An arginine in one of the target's loops is the landmark of this site: in the starting design, a row of acidic side chains from the binder's first helix gathers around it. The target is the UPF0297 protein C7438_0584 from Bacillota, and the binder is a 75-residue helical minibinder.

Target sequence: MEPTDQTRTFSWGEGGEADLVRDILTDVYAALEEKGYDPVGQLVGYLLTGEPAYIPRHRQARNLIRKIPRDRLLEFLVRDYLTREVYPRLSPSAGTSSPDEGKGPSAPGERS

Starting binder: SKEERRRRILADMREDTREIAELVKAHLPELSPEEKASIRSMLQANIDFLRANFPDDEEADEIAQEAANILKLLL

The predicted pose of the binder on its target:
């Protein structure tokens, strides 16, 4: 499956990355809230630009967010949202490139 | 301790504020309206945090004033 990951520093599919992201974002979010920042706005700014000023040093948030590369964090968030909120609405035939809206989702949730 | 926590928080706030100030000074002509709004929001949040958590603290007042001075450059 994963043919060869020369570094193999993480284990995809084992939940280790999910636990890491959860722990980091929990602490970073709390730090942002405590400082009165808009957590979503700050995280989006950080993800889009890489500018560390979006994430304060407060409660080690700057150091915590740096433990995961921005592109990996962004990929995880996108995949997580799609898995939880989008794929269930597409039904078991989510791989269909052309949405036959009345056909693919014969499972529960044929209506949105 | 409370004094050690206070010193750490204020040191972090000072560094964060200086970092934002350096961004503004270096890039002011090129900042988009969205970037300016984001920086204004961060500076205001820093001021509000310092006032709420360290209301009688001279060092906190200095950091808040630094943030306020930078905020004026963005108006």
């Amino acid at each position: 499956m994963e043919p060869t990951d020369q570094t193999r520093t993480f284990s995809w599919g084992e939940g280790g990355e999910a636990d890491l992201v959860r722990d980091i974002l929990t602490d970073v979010y709390a730090a942002l809230e405590e400082k009165g920042y808009d957590p979503v706005g700050q995280l989006v700014g950080y993800l889009l630009t890489g500018e560390p000023a979006y994430i304060p040093r407060h409660r080690q948030a700057r150091n915590l967010i740096r433990k995961i590369p921005r592109d990996r964090l962004l990929e995880f968030l996108v995949r997580d949202y799609l898995t939880r909120e989008v794929y269930p609405r597409l039904s078991p035939s989510a791989g269909t490139s052309s949405p036959d809206e009345g056909k693919g989702p014969s499972a529960p949730g044929e209506r949105s | 301790s409370k004094e050690e926590r206070r010193r750490r928080i204020l040191a972090d706030m000072r560094e964060d504020t200086r970092e934002i100030a350096e961004l503004v000074k270096a890039h002011l002509p090129e900042l988009s309206p969205e970037e300016k709004a984001s920086i204004r929001s961060m500076l205001q949040a820093n001021i509000d945090f310092l006032r709420a958590n360290f209301p009688d603290d001279e060092e906190a007042d200095e950091i808040a004033q630094e943030a306020a001075n930078i905020l004026k450059l963005l108006l």

That arginine is the target's Arg57, with Arg62 nearby. The binder's second helix lies against the target's Lys35, Gly36, Tyr37 and Gln42. Every structure and effect described here comes from computer prediction, not from measurement. Each trial changes the parent sequence, meaning the best binder so far.

## Trial 1: Two tryptophans

With E15W, E19W and A45G, the modelled interface deteriorates sharply. In the parent sequence, Glu15 rests against the target's Arg57, Glu19 forms salt bridges to Arg57 and Arg62, and Ala45 meets the target's Gly36 and Tyr37. The variant cannot be placed reliably. Lost charge pairing, added bulk and a helix-loosening glycine could all contribute.

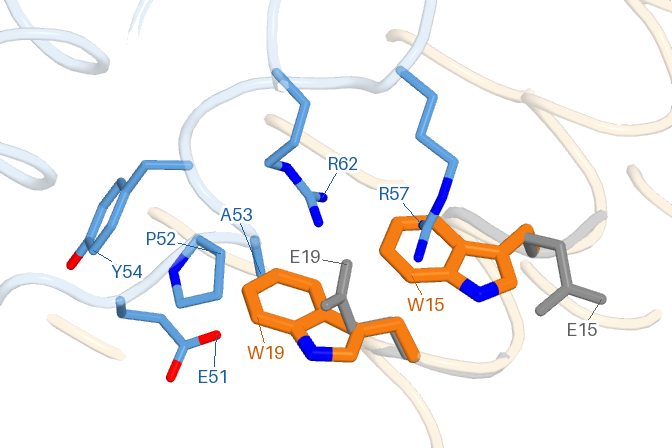
E15W and E19W, overlaid on the parent's pose near target Arg57 and Arg62, with old side chains gray, new ones orange and target residues blue. In every panel, a dashed line is a polar contact in that particular model; some don't hold up in repeat predictions, and the text doesn't count them.

## Trial 2: Two hydroxyls

Together, I20T and F49Y are predicted to be strongly deleterious. Binder Ile20 only grazes the target's Tyr37 and Ala53, while Phe49 lies against the target's Lys35. No dependable binding arrangement emerges, so the contacts cannot show which change is responsible.

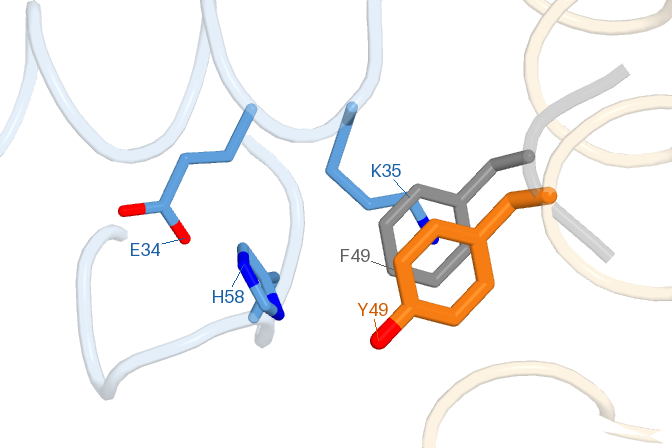
F49Y with target Glu34, Lys35 and His58.

## Trial 3: Positions 19 and 45

E19Q with A45I makes predicted binding much weaker. Gln19 still reaches the target's Arg57 and Arg62, but neutral hydrogen bonds replace the salt bridges, a plausible cost. Ile45 keeps alanine's partners, although binder Asn46 no longer nestles against the target's Tyr37.

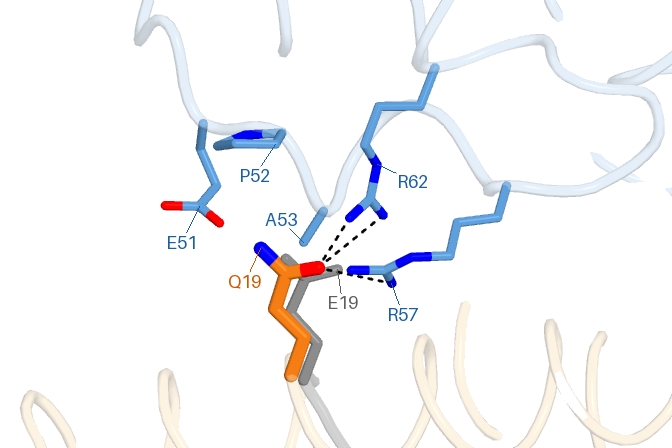
E19Q with target Arg57 and Arg62.

## Trial 4: The middle of helix 2

A binder carrying M42T, A45Q and N46M is far less likely to bind, by the model. All three original residues touch the target's Tyr37, and Asn46 hydrogen-bonds to it. The variant's position is uncertain, but shortening Met42 and removing that polar partner may leave the tyrosine poorly accommodated.

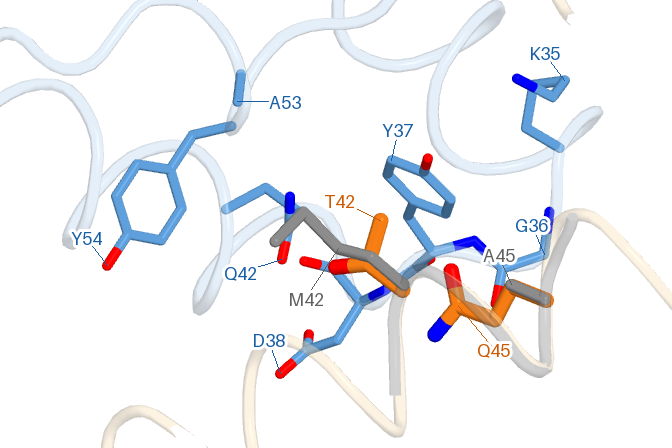
M42T and A45Q, overlaid on the parent's pose near target Gly36, Tyr37 and Gln42.

## Trial 5: Positions 19, 38 and 45

E19Q, S38G and A45Y cause a large deterioration of the modelled interface. Binder Ser38 only brushes the target's Gln42 and Tyr54. The variant finds no clear placement, but losing the charge at 19 and enlarging residue 45 are suspects, as in trial 3.

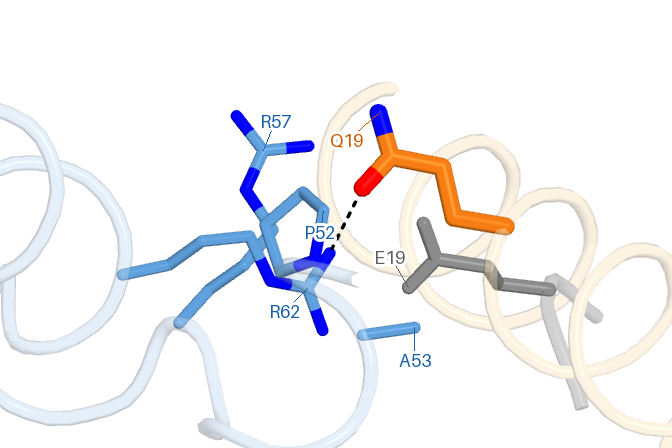
E19Q with target Ala53, Arg57 and Arg62.

## Trial 6: Positions 4, 38, 49 and 59

The combination of E4A, S38A, F49Y and E59D is predicted to be beneficial. Tyr49 retains contact with the target's Lys35 and also reaches the target's Glu34, while binder Ala45 loses touch with Gly36. Ala38 just skims the target's Tyr54, and binder positions 4 and 59 have no consistent partner.

The added contact or alanine's preference for helices may help. Since F49Y is tolerated here, suspicion in trial 2 shifts toward I20T. All four changes enter the parent sequence.

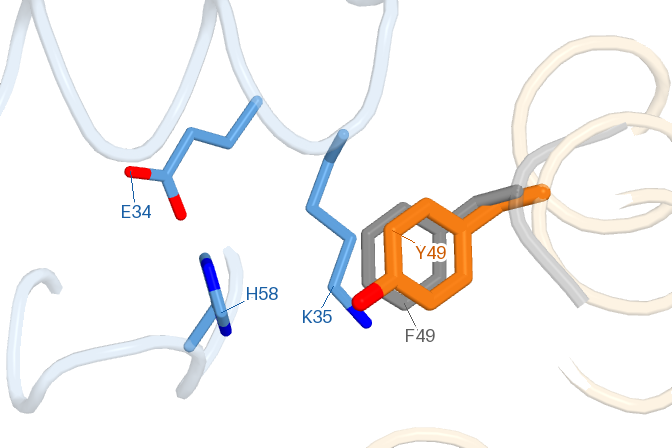
F49Y with target Glu34, Lys35 and His58.

## Trial 7: Positions 19, 34 and 46

With E19D, E34L and N46D, the modelled interface improves. The shorter Asp19 preserves the salt bridges to the target's Arg57 and Arg62, and Asp46 keeps the hydrogen bond to Tyr37 while resting against it. The binder's Glu34 had no regular partner, whereas Leu34 meets the target's hydrophobic Val44 and Leu48.

Binder Leu23 and Glu35 also gain contact with the target's Tyr54, and Glu35 with Thr49. This broader footprint is a plausible explanation, though no change is isolated. All three are carried forward.

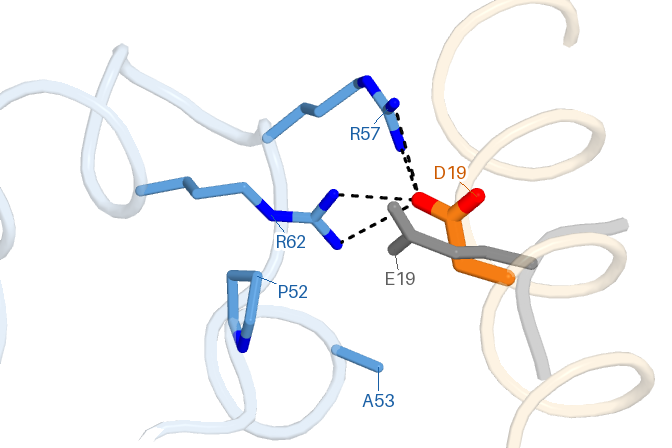
E19D with target Arg57 and Arg62.

## Trial 8: Positions 19, 23 and 35

D19H, L23F and E35R leave predicted binding far weaker. His19 offers the target's arginines hydrogen bonds in place of salt bridges. Phe23 adds contact with the target's Thr49, but Arg35 sits only loosely where glutamate met Thr49 and Tyr54. Binder Leu34 and Ala38 lose their partners too, suggesting that helix 2 is less well seated.

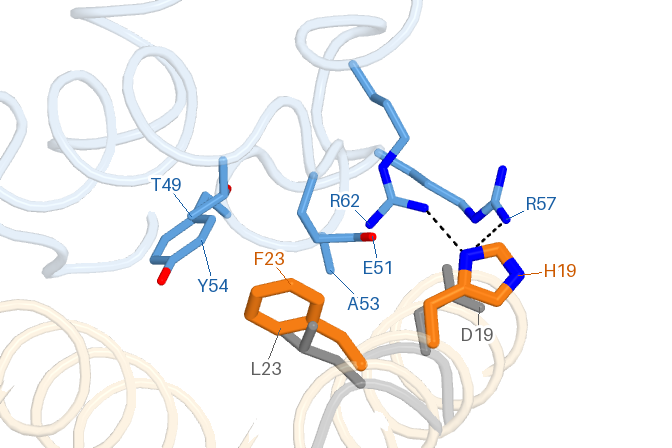
D19H and L23F with target Thr49, Glu51, Tyr54, Arg57 and Arg62.

## Trial 9: Positions 20, 33, 35 and 39

I20T, P33D, E35Q and I39L produce a design much less likely to bind, by the model. Thr20, Asp33 and Leu39 leave their own contacts essentially unchanged. Gln35, however, only grazes the target's Thr49 and Tyr54, and binder Leu34 parts from Val44 and Leu48. Either this loosening or an effect on the binder's fold could be responsible.

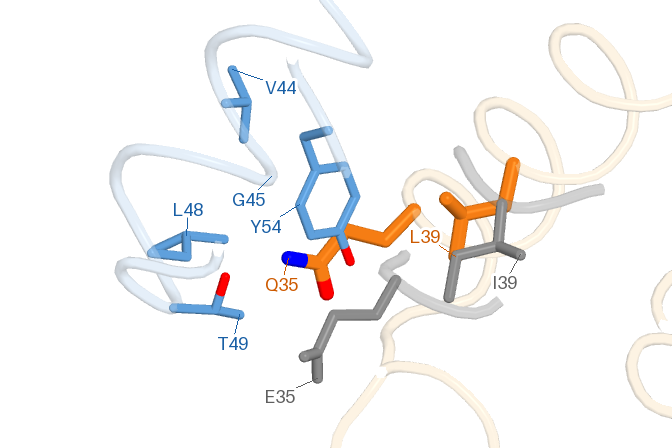
E35Q and I39L with target Val44, Leu48, Thr49 and Tyr54.

## Trial 10: Positions 46 and 49

The pair D46G and Y49Q is predicted to be highly deleterious. Without a side chain, Gly46 gives up both the hydrogen bond and the snug contact with the target's Tyr37. Gln49 gains hydrogen bonds to the target backbone at Glu34 and Lys35, which apparently do not compensate. Binder Leu34 also loses the target's Leu48.

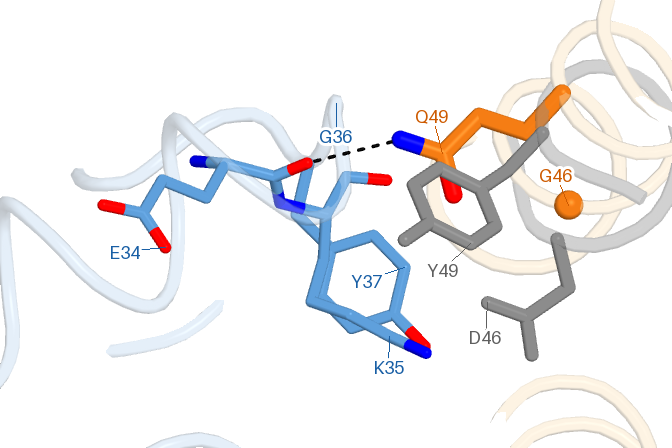
D46G and Y49Q with target Glu34, Lys35 and Tyr37.

## Trial 11: Along helix 1

Predicted binding is weaker with E15Q, D16E and L23W. Gln15 still touches the target's Arg57. Glu16 keeps aspartate's hydrogen bond to the Arg57 backbone but loses its salt bridges to Arg57 and Arg62, even though binder Asp12 gains one to Arg57. Trp23 exchanges the target's Tyr54 for Thr49, and binder Leu34 and Glu35 shed contacts, perhaps displaced by the larger ring.

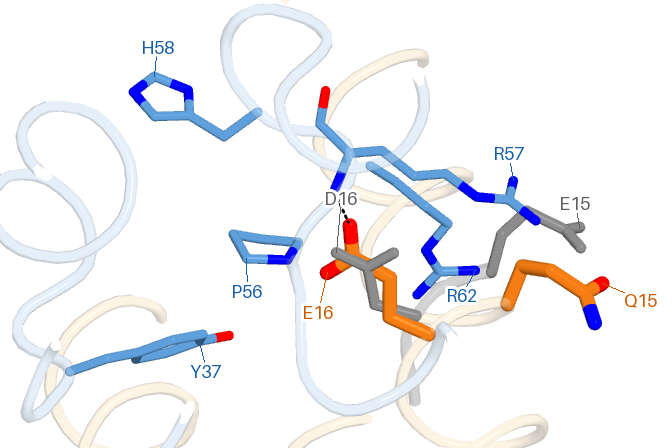
E15Q and D16E with target Pro56, Arg57 and Arg62.

## Trial 12: Positions 20 and 23

Under I20W and L23M, the modelled interface deteriorates. Trp20 reaches further than isoleucine, contacting the target's Tyr54 and hydrogen-bonding to the Ala53 backbone. Yet binder Met23 and Glu35 lose Tyr54, and Leu34 leaves the target's hydrophobic patch. The local gain seems to come at the neighbours' expense.

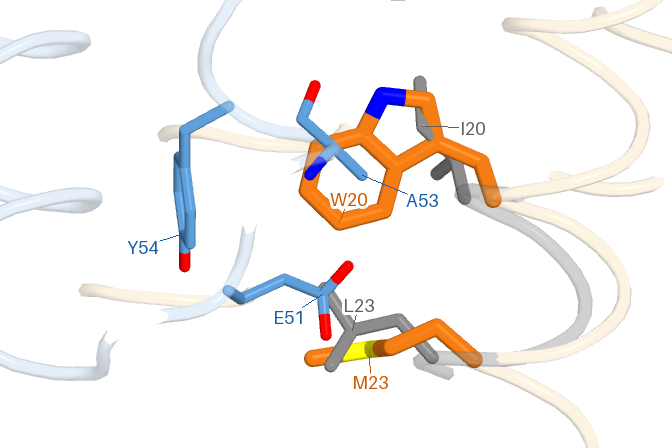
I20W and L23M with target Glu51, Ala53 and Tyr54.

## Trial 13: Positions 39 and 67

I39L and A67V give a design more likely to bind, by the model. Leu39 lies against the target's Tyr54 just as isoleucine does, and position 67, in the binder's third helix, has no lasting target contact. The contacts do not explain the gain, though they leave room for subtler effects on the fold. Both changes join the parent sequence.

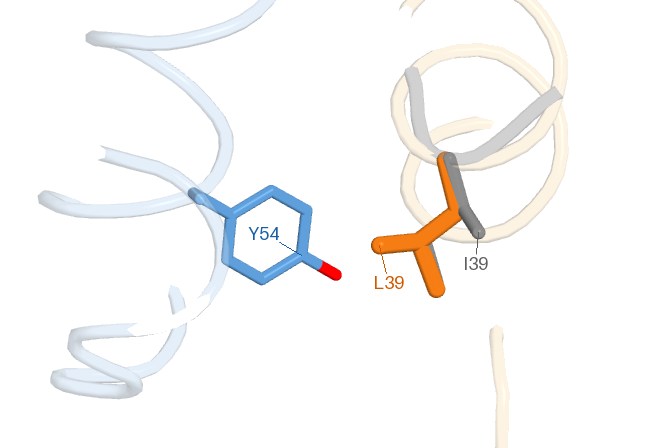
I39L with target Tyr54.

## Trial 14: Positions 19, 38 and 46

With D19Y, A38V and D46E, predicted binding drops steeply. Tyr19 abandons the target's arginines for Glu51 and Ala53, and binder Asp16 loses its backbone hydrogen bond. Val38 adds the target's Gly41 and Gln42, and Glu46 gains a salt bridge to the target's Lys35, while binder Leu34 and Met42 each lose ground. The missing acid at 19 is again a likely cost.

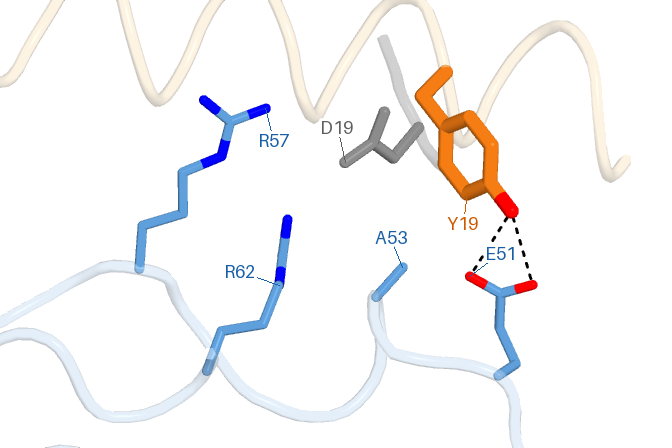
D19Y with target Glu51, Ala53, Arg57 and Arg62.

## Trial 15: Positions 15 and 16

E15V plus D16E is predicted to be deleterious. Val15 maintains contact with the target's Arg57, but Glu16 again forfeits the salt bridges to Arg57 and Arg62. Its extra methylene may misplace the charge, although both this trial and trial 11 also remove the acid at 15.

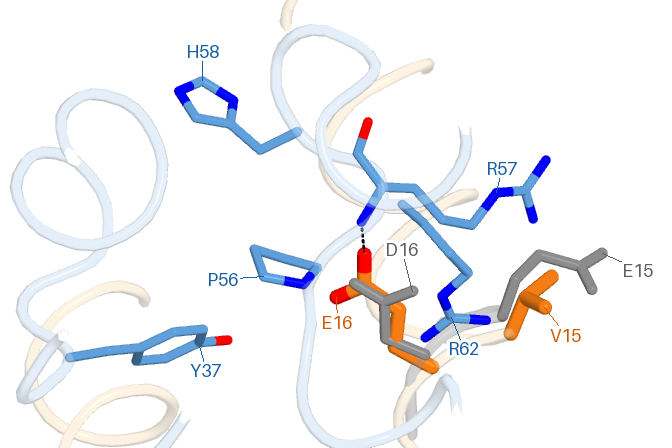
E15V and D16E with target Pro56, Arg57 and Arg62.

## Trial 16: Positions 16, 35, 39 and 49

The modelled interface deteriorates severely with D16E, E35K, L39M and Y49F. The original residues serve the target's arginines, Thr49, Tyr54 and Lys35, so the changes span the site. With no trustworthy structure for the variant, the loss cannot be apportioned.

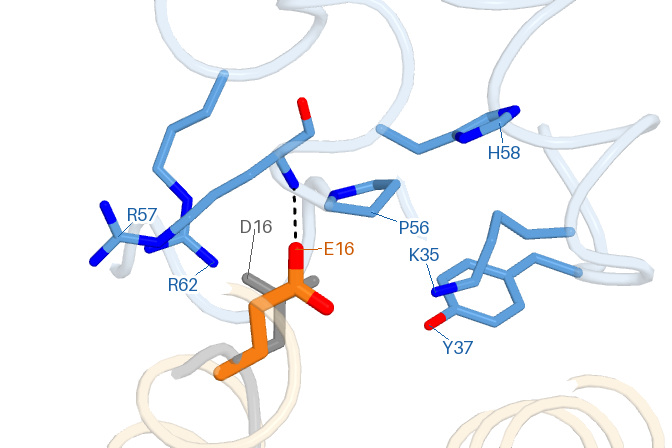
D16E with target Pro56, Arg57 and Arg62.

## Trial 17: Positions 16, 46 and 49

D16E, D46N and Y49F make binding far less likely, by the model. Glu16 lacks the salt bridges and also loses the target's Pro56, while binder Glu15 leaves Arg57. Asn46 preserves the contacts with the target's Tyr37, but Phe49 only brushes Lys35. Individually conservative changes apparently add up.

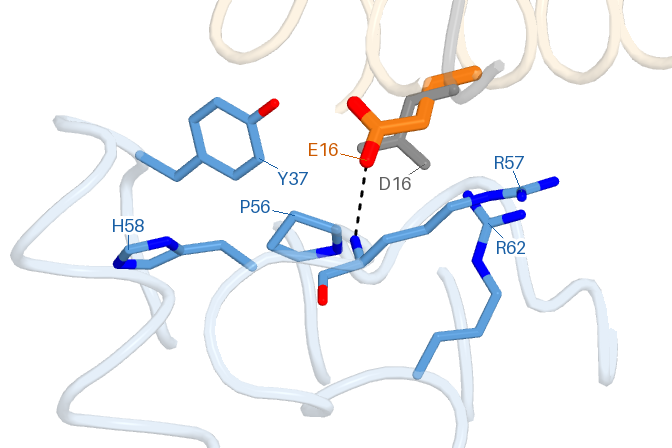
D16E with target Pro56, Arg57 and Arg62.

## Trial 18: Positions 13, 16, 35 and 45

M13E, D16Q, E35Q and A45F weaken predicted binding greatly. In the parent sequence, Met13 leans on the target's Lys35, Asp16 pairs with the arginines, Glu35 meets Thr49 and Tyr54, and Ala45 abuts Tyr37. The variant's placement is unresolved, so lost charge pairing and crowding remain conjectures.

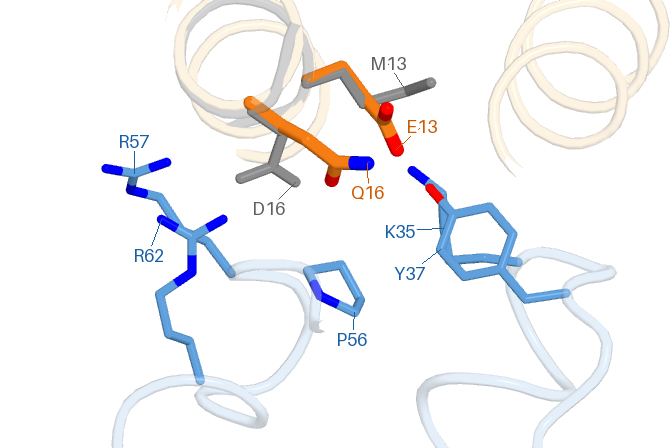
M13E and D16Q, overlaid on the parent's pose near target Lys35, Arg57 and Arg62.

## What the target wants

The best design comes from trial 13 and combines E4A, E19D, E34L, S38A, I39L, N46D, F49Y, E59D and A67V. Its predicted binding is much stronger than the starting design's, and its interface is modelled with confidence.

Final binder: SKEARRRRILADMREDTRDIAELVKAHLPELSPLEKAALRSMLQADIDYLRANFPDDEDADEIAQEVANILKLLL

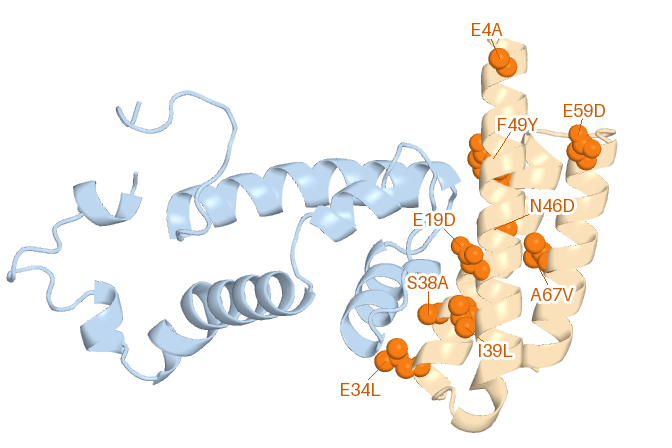
The final complex, with the target pale blue, the binder pale orange and side chains that differ from the start as orange spheres.

The predictions favor aspartates at binder positions 16 and 19 to pair with the target's Arg57 and Arg62. Further along, they favor binder Leu34 against the target's Val44 and Leu48, with Glu35, Ala38 and Leu39 around the target's Tyr54. The target's Tyr37 is served by binder Met42, a small Ala45 and a hydrogen-bonding Asp46, and its Lys35 by binder Met13 and Tyr49.

They disfavor variants that remove the acid at binder position 19, lengthen Asp16, replace Glu35 or Ala45, or put bulky rings at 20 or 23. Because changes always come in groups, these preferences are inferences. Across the trials, new contacts appear to count for little when they cost the arginine salt bridges or unseat Leu34.